# Shaping a minibinder against SufE

A tryptophan, with its broad aromatic ring, is the landmark of this site on SufE, a Tolumonas protein associated with Fe-S metabolism. Nearby helices and loops add hydrophobic and charged side chains.

Target sequence: MTELFDFTVHFPVGAGTALDENHVRQLLADANSWEERYRQLLLLAKQVPSVPQLWRHPDHEVGGCESRVWLLLCRDDAGKYHFAVDSESRIVKALLITILAAANHQTADKIHRIQVASYLAELGFAQHITLSRTNGLQAVWKKMSDFCASFA

The starting design is a helical minibinder of 71 residues: EESEEILRELLEEIELEDFPDIAYAFRQEYREARRRRDRERMRRLRRYWRIFVRVYRRRRAEHPEFEEEFQ

Structure prediction before any mutation:
């Protein structure tokens, strides 16, 4: 999609990184209160560099979100998918980053098995996200999922 | 007191458009505390709400162009 954007700088991949899915799950599960869980969520998101203004192009903007959201995506030569996200909402960006922890650098089969609502509930956010935010997250997820399906 | 510092840190990090999200989470927590008749938690959440309102008012005053409101 974007030929010069470096997805691995945006979202480092591999076991043992701060953005590894198992680490994210453990970090958020260990939070003892909703405010600590949100604090940890935002701290986690701070480790993800902002998408540069050049790449926050209208063509990358996801419709159906109350806050502005940008999504960049590509498929590498090994058939793995890479995503980058940014938003005017820090909470939306942070929630999307937890989804990226599960989806980044994965195959289409793995990505299509992700149930976003269940995943966020397992992270402790089932009761604390508005319907409007949930719908926006689903819109982003649909775009990611459709991209992976286009190479089937 | 530690939770109050966590809340203040959270409220300083988010954007103005995010404050309704925190308010929603807060309302869900308060409703649950009321359902369980957890008076200590209800008292703590009322204190936290006052912090929320104070920070929100200050952040709004720093950005008068922001038009969005909530209850």
């Amino acid at each position: 999609m974007t030929e010069l954007f470096d997805f691995t700088v945006h979202f480092p991949v591999g076991a043992g990184t701060a953005l590894d899915e198992n680490h994210v799950r453990q970090l958020l599960a260990d939070a003892n209160s909703w405010e600590e869980r949100y604090r940890q969520l935002l701290l986690l998101a701070k480790q993800v560099p902002s998408v540069p203004q050049l790449w926050r192009h209208p063509d990358h903007e996801v419709g159906g979100c109350e806050s502005r959201v940008w999504l960049l995506l590509c498929r590498d030569d090994a058939g793995k998918y890479h995503f980058a996200v940014d938003s005017e909402s820090r909470i939306v960006k942070a929630l999307l980053i937890t989804i990226l922890a599960a989806a980044n650098h994965q195959t289409a089969d793995k990505i299509h098995r992700i149930q976003v609502a269940s995943y966020l509930a397992e992270l402790g956010f089932a009761q604390h996200i508005t319907l409007s935010r949930t719908n926006g997250l689903q819109a982003v997820w649909k775009k990611m999922s459709d991209f992976c399906a286009s190479f089937a | 007191e530690e939770s109050e510092e966590i809340l203040r840190e959270l409220l300083e990090e988010i954007e103005l458009e995010d404050f309704p999200d925190i308010a929603y989470a807060f309302r869900q927590e308060y409703r649950e505390a009321r359902r369980r008749r957890d008076r200590e938690r209800m008292r703590r959440l009322r204190r936290y709400w006052r912090i929320f309102v104070r920070v929100y008012r200050r952040r709004r005053a720093e950005h008068p162009e922001f038009e969005e409101e909530f209850q």

All structures and binding effects here are computed rather than measured. Each candidate carries one binder mutation and is compared with the working design, the best so far.

## Around target Glu35 and Trp34

What does Y48L do in binder helix 3, where Tyr48 only grazes target Glu35? The modelled interface improves, and the mutation is kept. Leucine also just brushes Glu35. Elsewhere, binder Glu9 packs against target Arg39, while binder Glu17 loses a backbone hydrogen bond to target Arg133. These contacts leave the gain unexplained.

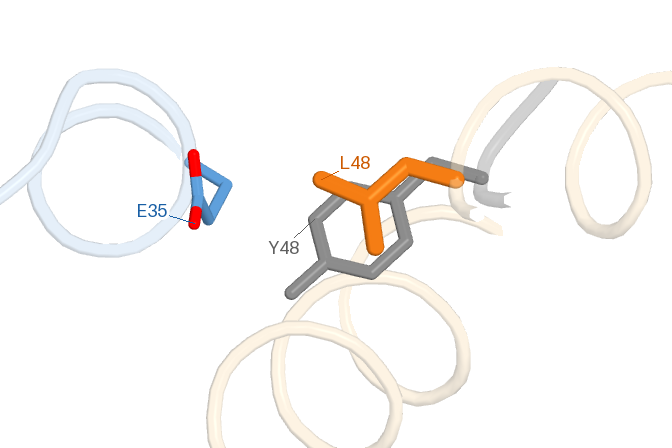
Y48L near Glu35, with the old side chain gray, the new one orange and target residues blue. Here and below, any dashes link polar atoms that lie close in one sampled model; the text follows the consensus of the predictions, so the two can differ.

Ala25, in binder helix 2, rests against target Trp34 and His128. How does A25V fare? Predicted affinity increases, so valine joins Leu48 in the working design. It keeps both contacts and reaches target Tyr38, although binder Gln28 leaves target Gln127. The small branched side chain probably fills space among the rings that alanine leaves empty.

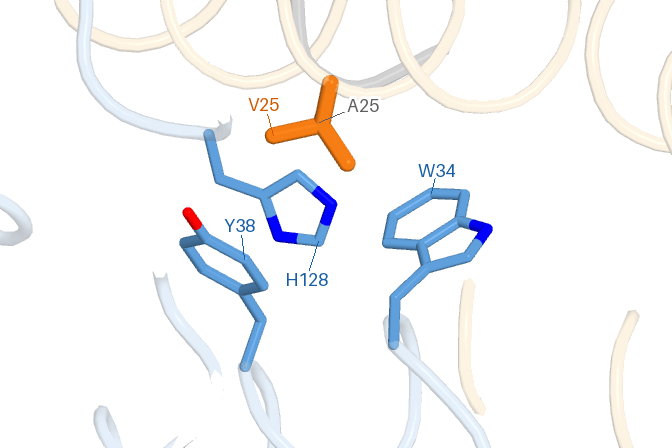
A25V with target Trp34, Tyr38 and His128.

## Charged positions along the binder

What follows when E13L replaces the helix 1 glutamate that forms a salt bridge with target Lys46? Predicted affinity holds about steady, and Glu13 stays. Leucine packs on target Leu42, Leu43 and Lys46, but its position no longer offers a salt bridge, and binder Glu15 loses its own to target Arg90. Hydrophobic packing may offset the lost charge pairs.

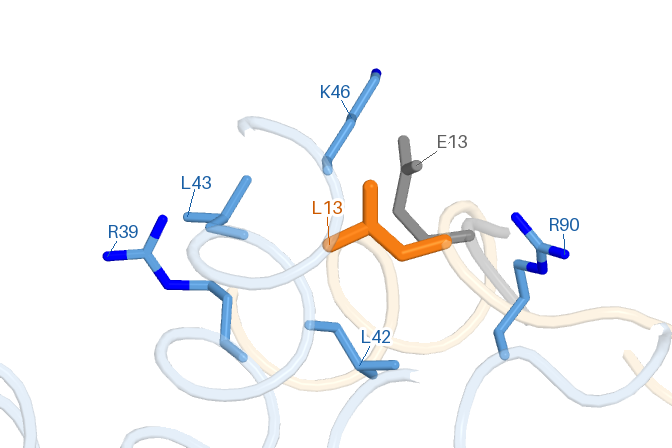
E13L with target Arg39, Leu42, Leu43, Lys46 and Arg90.

Does R60E matter, given that Arg60 in helix 3 has no lasting target contact? The modelled interaction is essentially unchanged, and the mutation is dropped. Glutamate makes no steady contact either, so the position seems too remote for its charge to count.

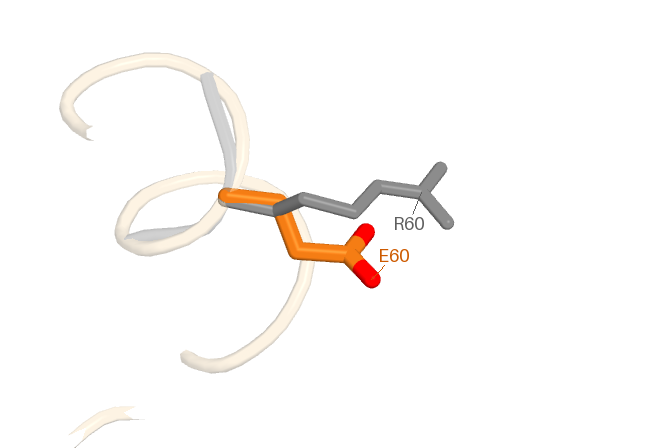
R60E, with no target residue close enough to draw.

Binder Glu15, in a loop, lies against target Arg90 and forms a salt bridge with it. What is the effect of E15N? The modelled interface is about as good as before, and Glu15 remains. Asparagine gives up Arg90 and hydrogen-bonds to the backbone of target Glu88, apparently an even exchange.

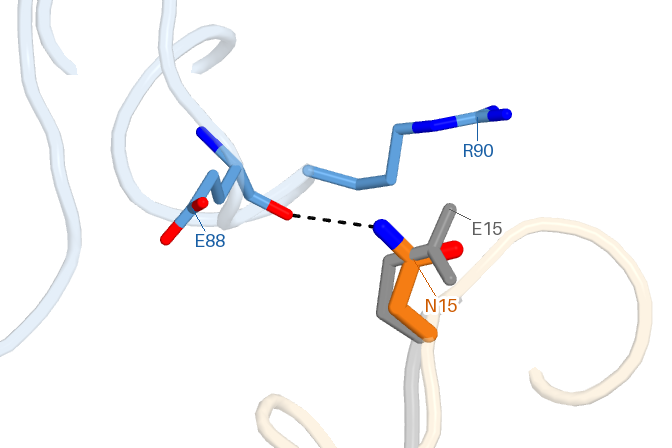
E15N with target Glu88 and Arg90.

How does D21N fare in helix 2, where Asp21 packs on target Ile91 and Arg133 and forms a salt bridge with the latter? Predicted affinity decreases sharply, so Asp21 is retained. Asparagine holds no steady target contact, and binder Glu17 stops packing on target Ser89. Because the two side chains are similar in size, the missing negative charge is the likely cause.

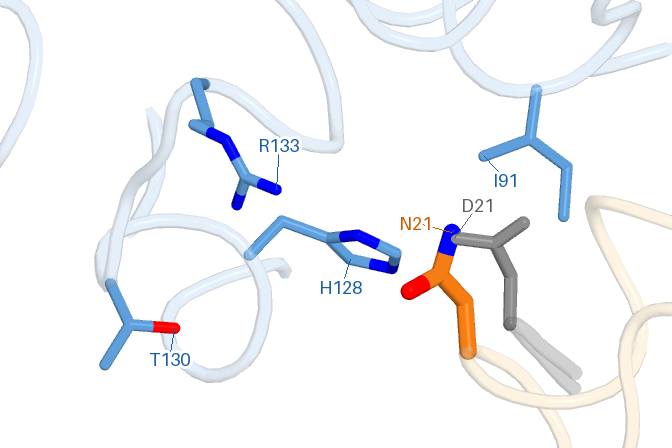
D21N with target Ile91, His128, Thr130 and Arg133.

Further along that helix, Glu29 touches target Trp34 and hydrogen-bonds to target His128. What does E29K bring? The modelled interaction gets weaker, and the mutation is discarded. Lysine still touches Trp34 but loses the hydrogen bond, and binder Arg44 loses its salt bridge to target Glu35. The histidine probably pairs better with a carboxylate than with a positive amine.

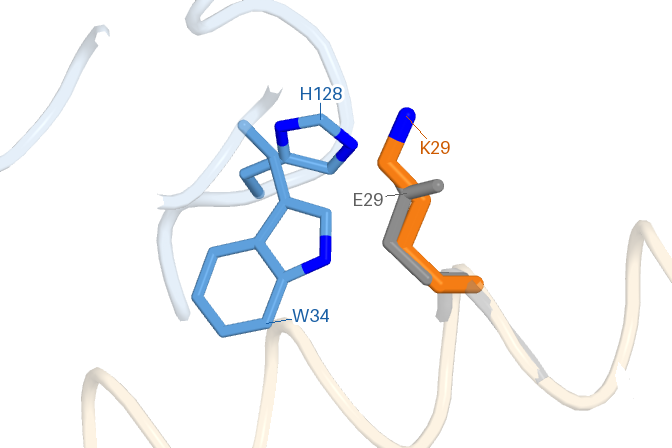
E29K with target Trp34 and His128.

What about E65A, at a binder loop glutamate with no persistent target contact? Predicted affinity hardly moves, and the working design stands. Alanine does not engage the target either, which likely explains the indifference.

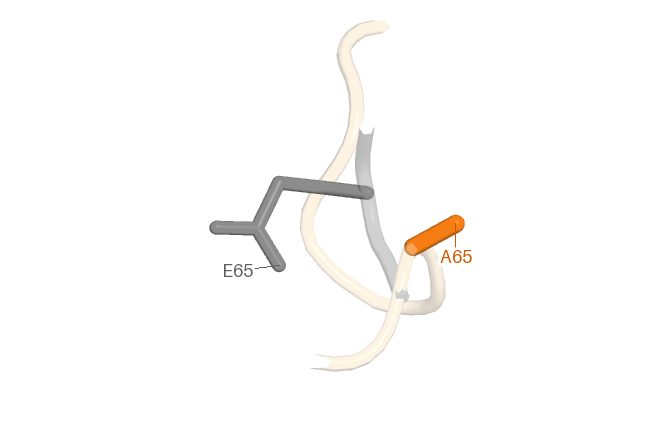
E65A, with no target residue within drawing range.

## The Trp34 patch and neighbouring target loops

Arg41 of binder helix 3 only skims target Trp34. What happens with R41Y? The modelled interface stays level, so tyrosine is not adopted. It does hydrogen-bond to Trp34, but such a bond at the rim may be worth little more than one to water.

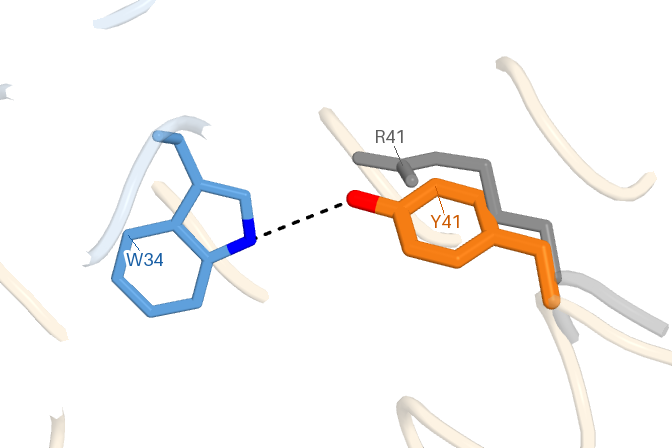
R41Y with target Trp34.

In helix 2, Glu17 hydrogen-bonds to target Ser67 and, through its backbone, to Arg133; it also packs on target Ser89 and the like-charged Glu88. How does E17Q compare? Predicted affinity is much the same, and Glu17 stays. Glutamine preserves these contacts without the charge, suggesting that the repulsion costs little.

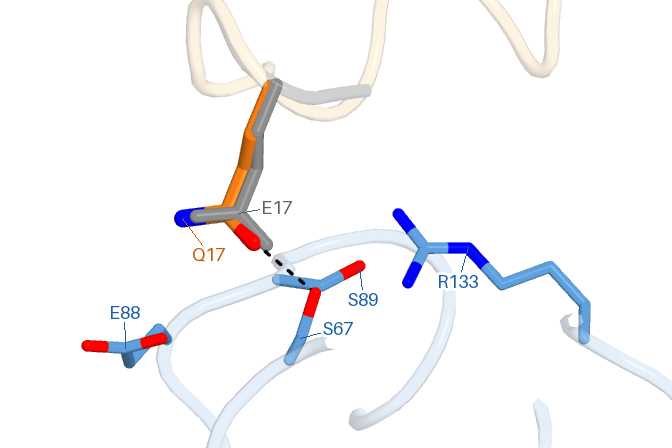
E17Q with target Ser67, Glu88, Ser89 and Arg133.

What does Y24H do to the helix 2 tyrosine lying across target His128, Ile129 and Thr130? The modelled interaction keeps roughly its strength, and Tyr24 is retained. Histidine loses Ile129, keeps the other contacts and hydrogen-bonds to the backbone of target Gln127. The new bond may compensate for the smaller ring.

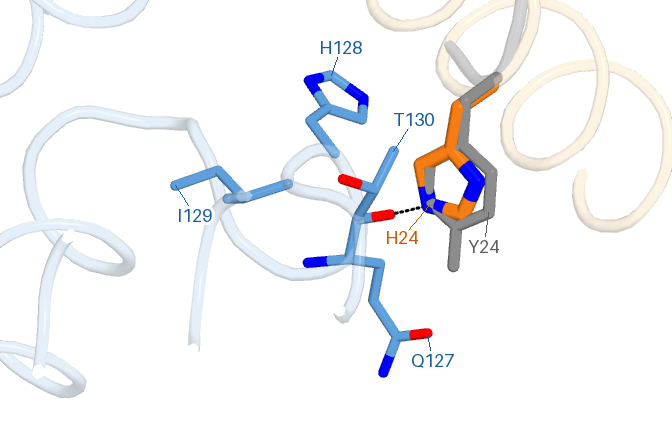
Y24H with target Gln127, His128, Ile129 and Thr130.

Binder Val25 sits among target Trp34, Tyr38 and His128. What comes of V25L? The modelled interface deteriorates, leaving valine in place. Leucine touches the same residues, and binder Leu7 now meets Trp34, so lost contacts are not the explanation. With both alanine and leucine behind valine, the space probably suits an intermediate size.

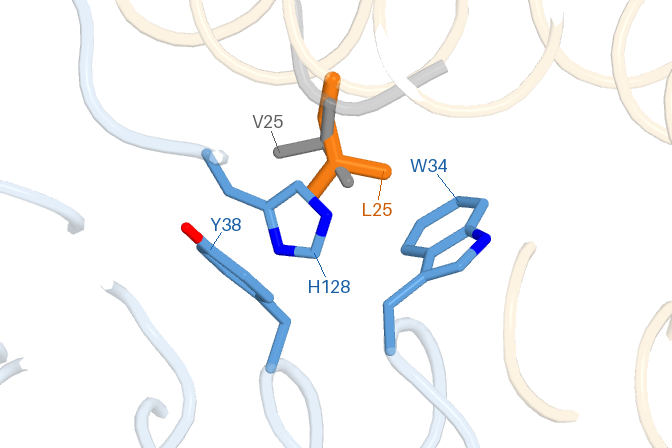
V25L with target Trp34, Tyr38 and His128.

How does R41V fare, replacing the arginine that grazes target Trp34? There is no appreciable change in predicted affinity, and Arg41 remains. Valine has no steady target contact, while binder Leu45 now packs on Trp34. Arginine, tyrosine and valine all perform alike, so this position appears to contribute little.

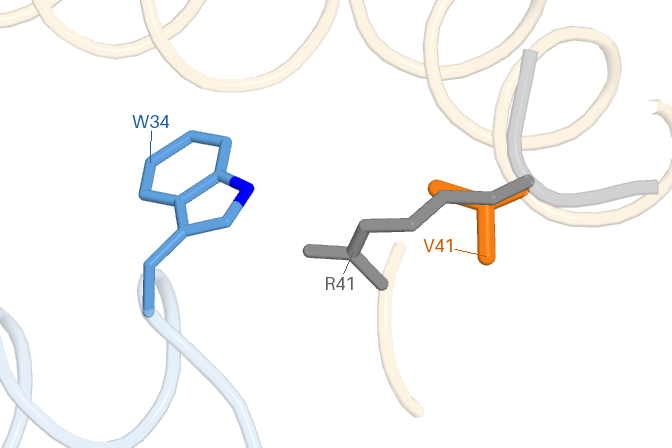
R41V with target Trp34.

Asp18, in helix 2, packs on target Ser89, Arg90 and Ile91, hydrogen-bonds to Ser89 and the Arg90 backbone, and forms a salt bridge with target Arg133. What does D18E do? Predicted affinity decreases, and aspartate is kept. Glutamate maintains the packing and hydrogen bonds, even adding one to the Ile91 backbone, but loses the salt bridge. Its extra methylene probably carries the charge out of position.

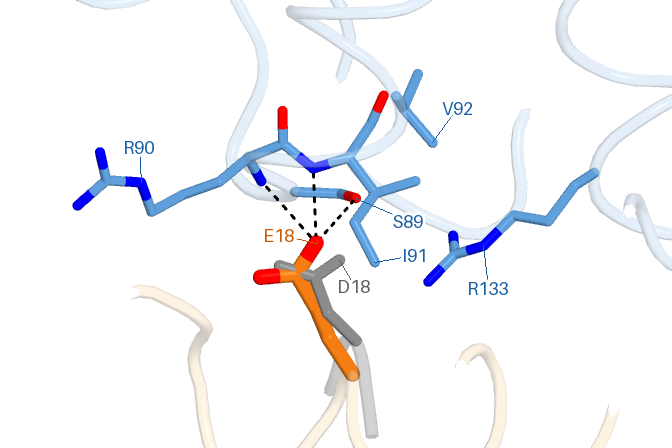
D18E with target Ser89, Arg90, Ile91, Val92 and Arg133.

Does R44K alter matters in helix 3, where Arg44 forms a salt bridge with target Glu35? The modelled interaction is about equally strong, and the mutation is set aside. Lysine makes the same bridge, so either positive side chain seems adequate.

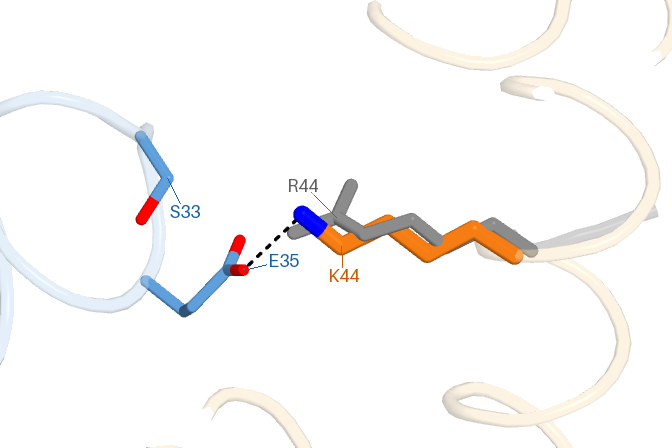
R44K with target Ser33 and Glu35.

And D18I, at the aspartate linking target Ser89, Arg90 and Ile91 with Arg133? The modelled interaction gets far weaker, and Asp18 stays. The binder adopts a different pose, in which isoleucine merely packs on Arg133. A hydrocarbon side chain can supply neither hydrogen bonds nor charge, which plausibly unseats the original arrangement.

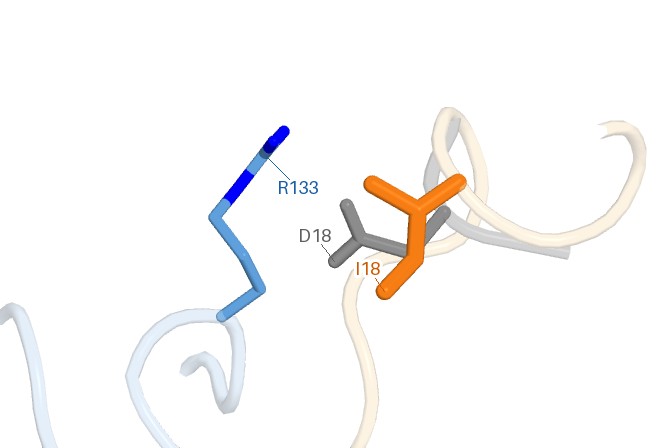
D18I with target Arg133, the old binder laid onto the new pose.

## What the SufE surface asks of a binder

The best design carries Y48L and A25V. Its predicted affinity is far above that of the starting design, and its interface is modelled with confidence.

Final sequence: EESEEILRELLEEIELEDFPDIAYVFRQEYREARRRRDRERMRRLRRLWRIFVRVYRRRRAEHPEFEEEFQ

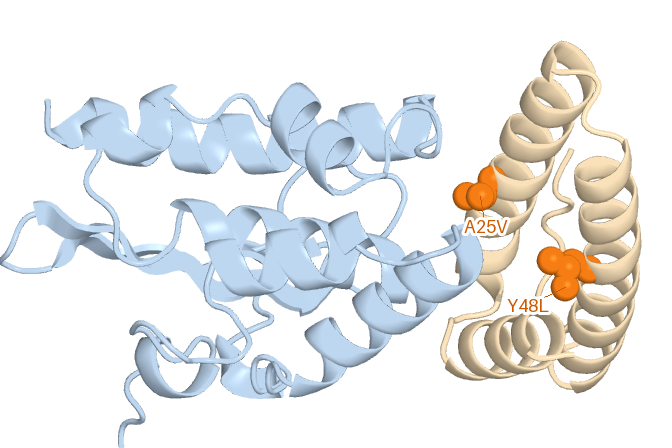
The final complex, with the target pale blue, the binder pale orange and side chains that differ from the start as orange spheres.

The predictions favor an interface carried by binder helix 2. Asp18 and Asp21 both pair with target Arg133, and Asp18 also grips the Ser89 loop, so short acidic side chains suit both positions. Glutamate at 29 suits target His128. Valine is the best size tried at 25, where it joins binder Ile22 and Phe26, both untested, against target Trp34. Leucine is preferred to tyrosine at 48, for reasons the contacts do not reveal.

Binder positions 13, 15, 17, 24, 41, 44, 60 and 65 tolerate the substitutions tried, and a new contact there brings no clear predicted gain. The models argue against lengthening Asp18 or making it hydrophobic, neutralizing Asp21, putting lysine at 29, and enlarging Val25 to leucine.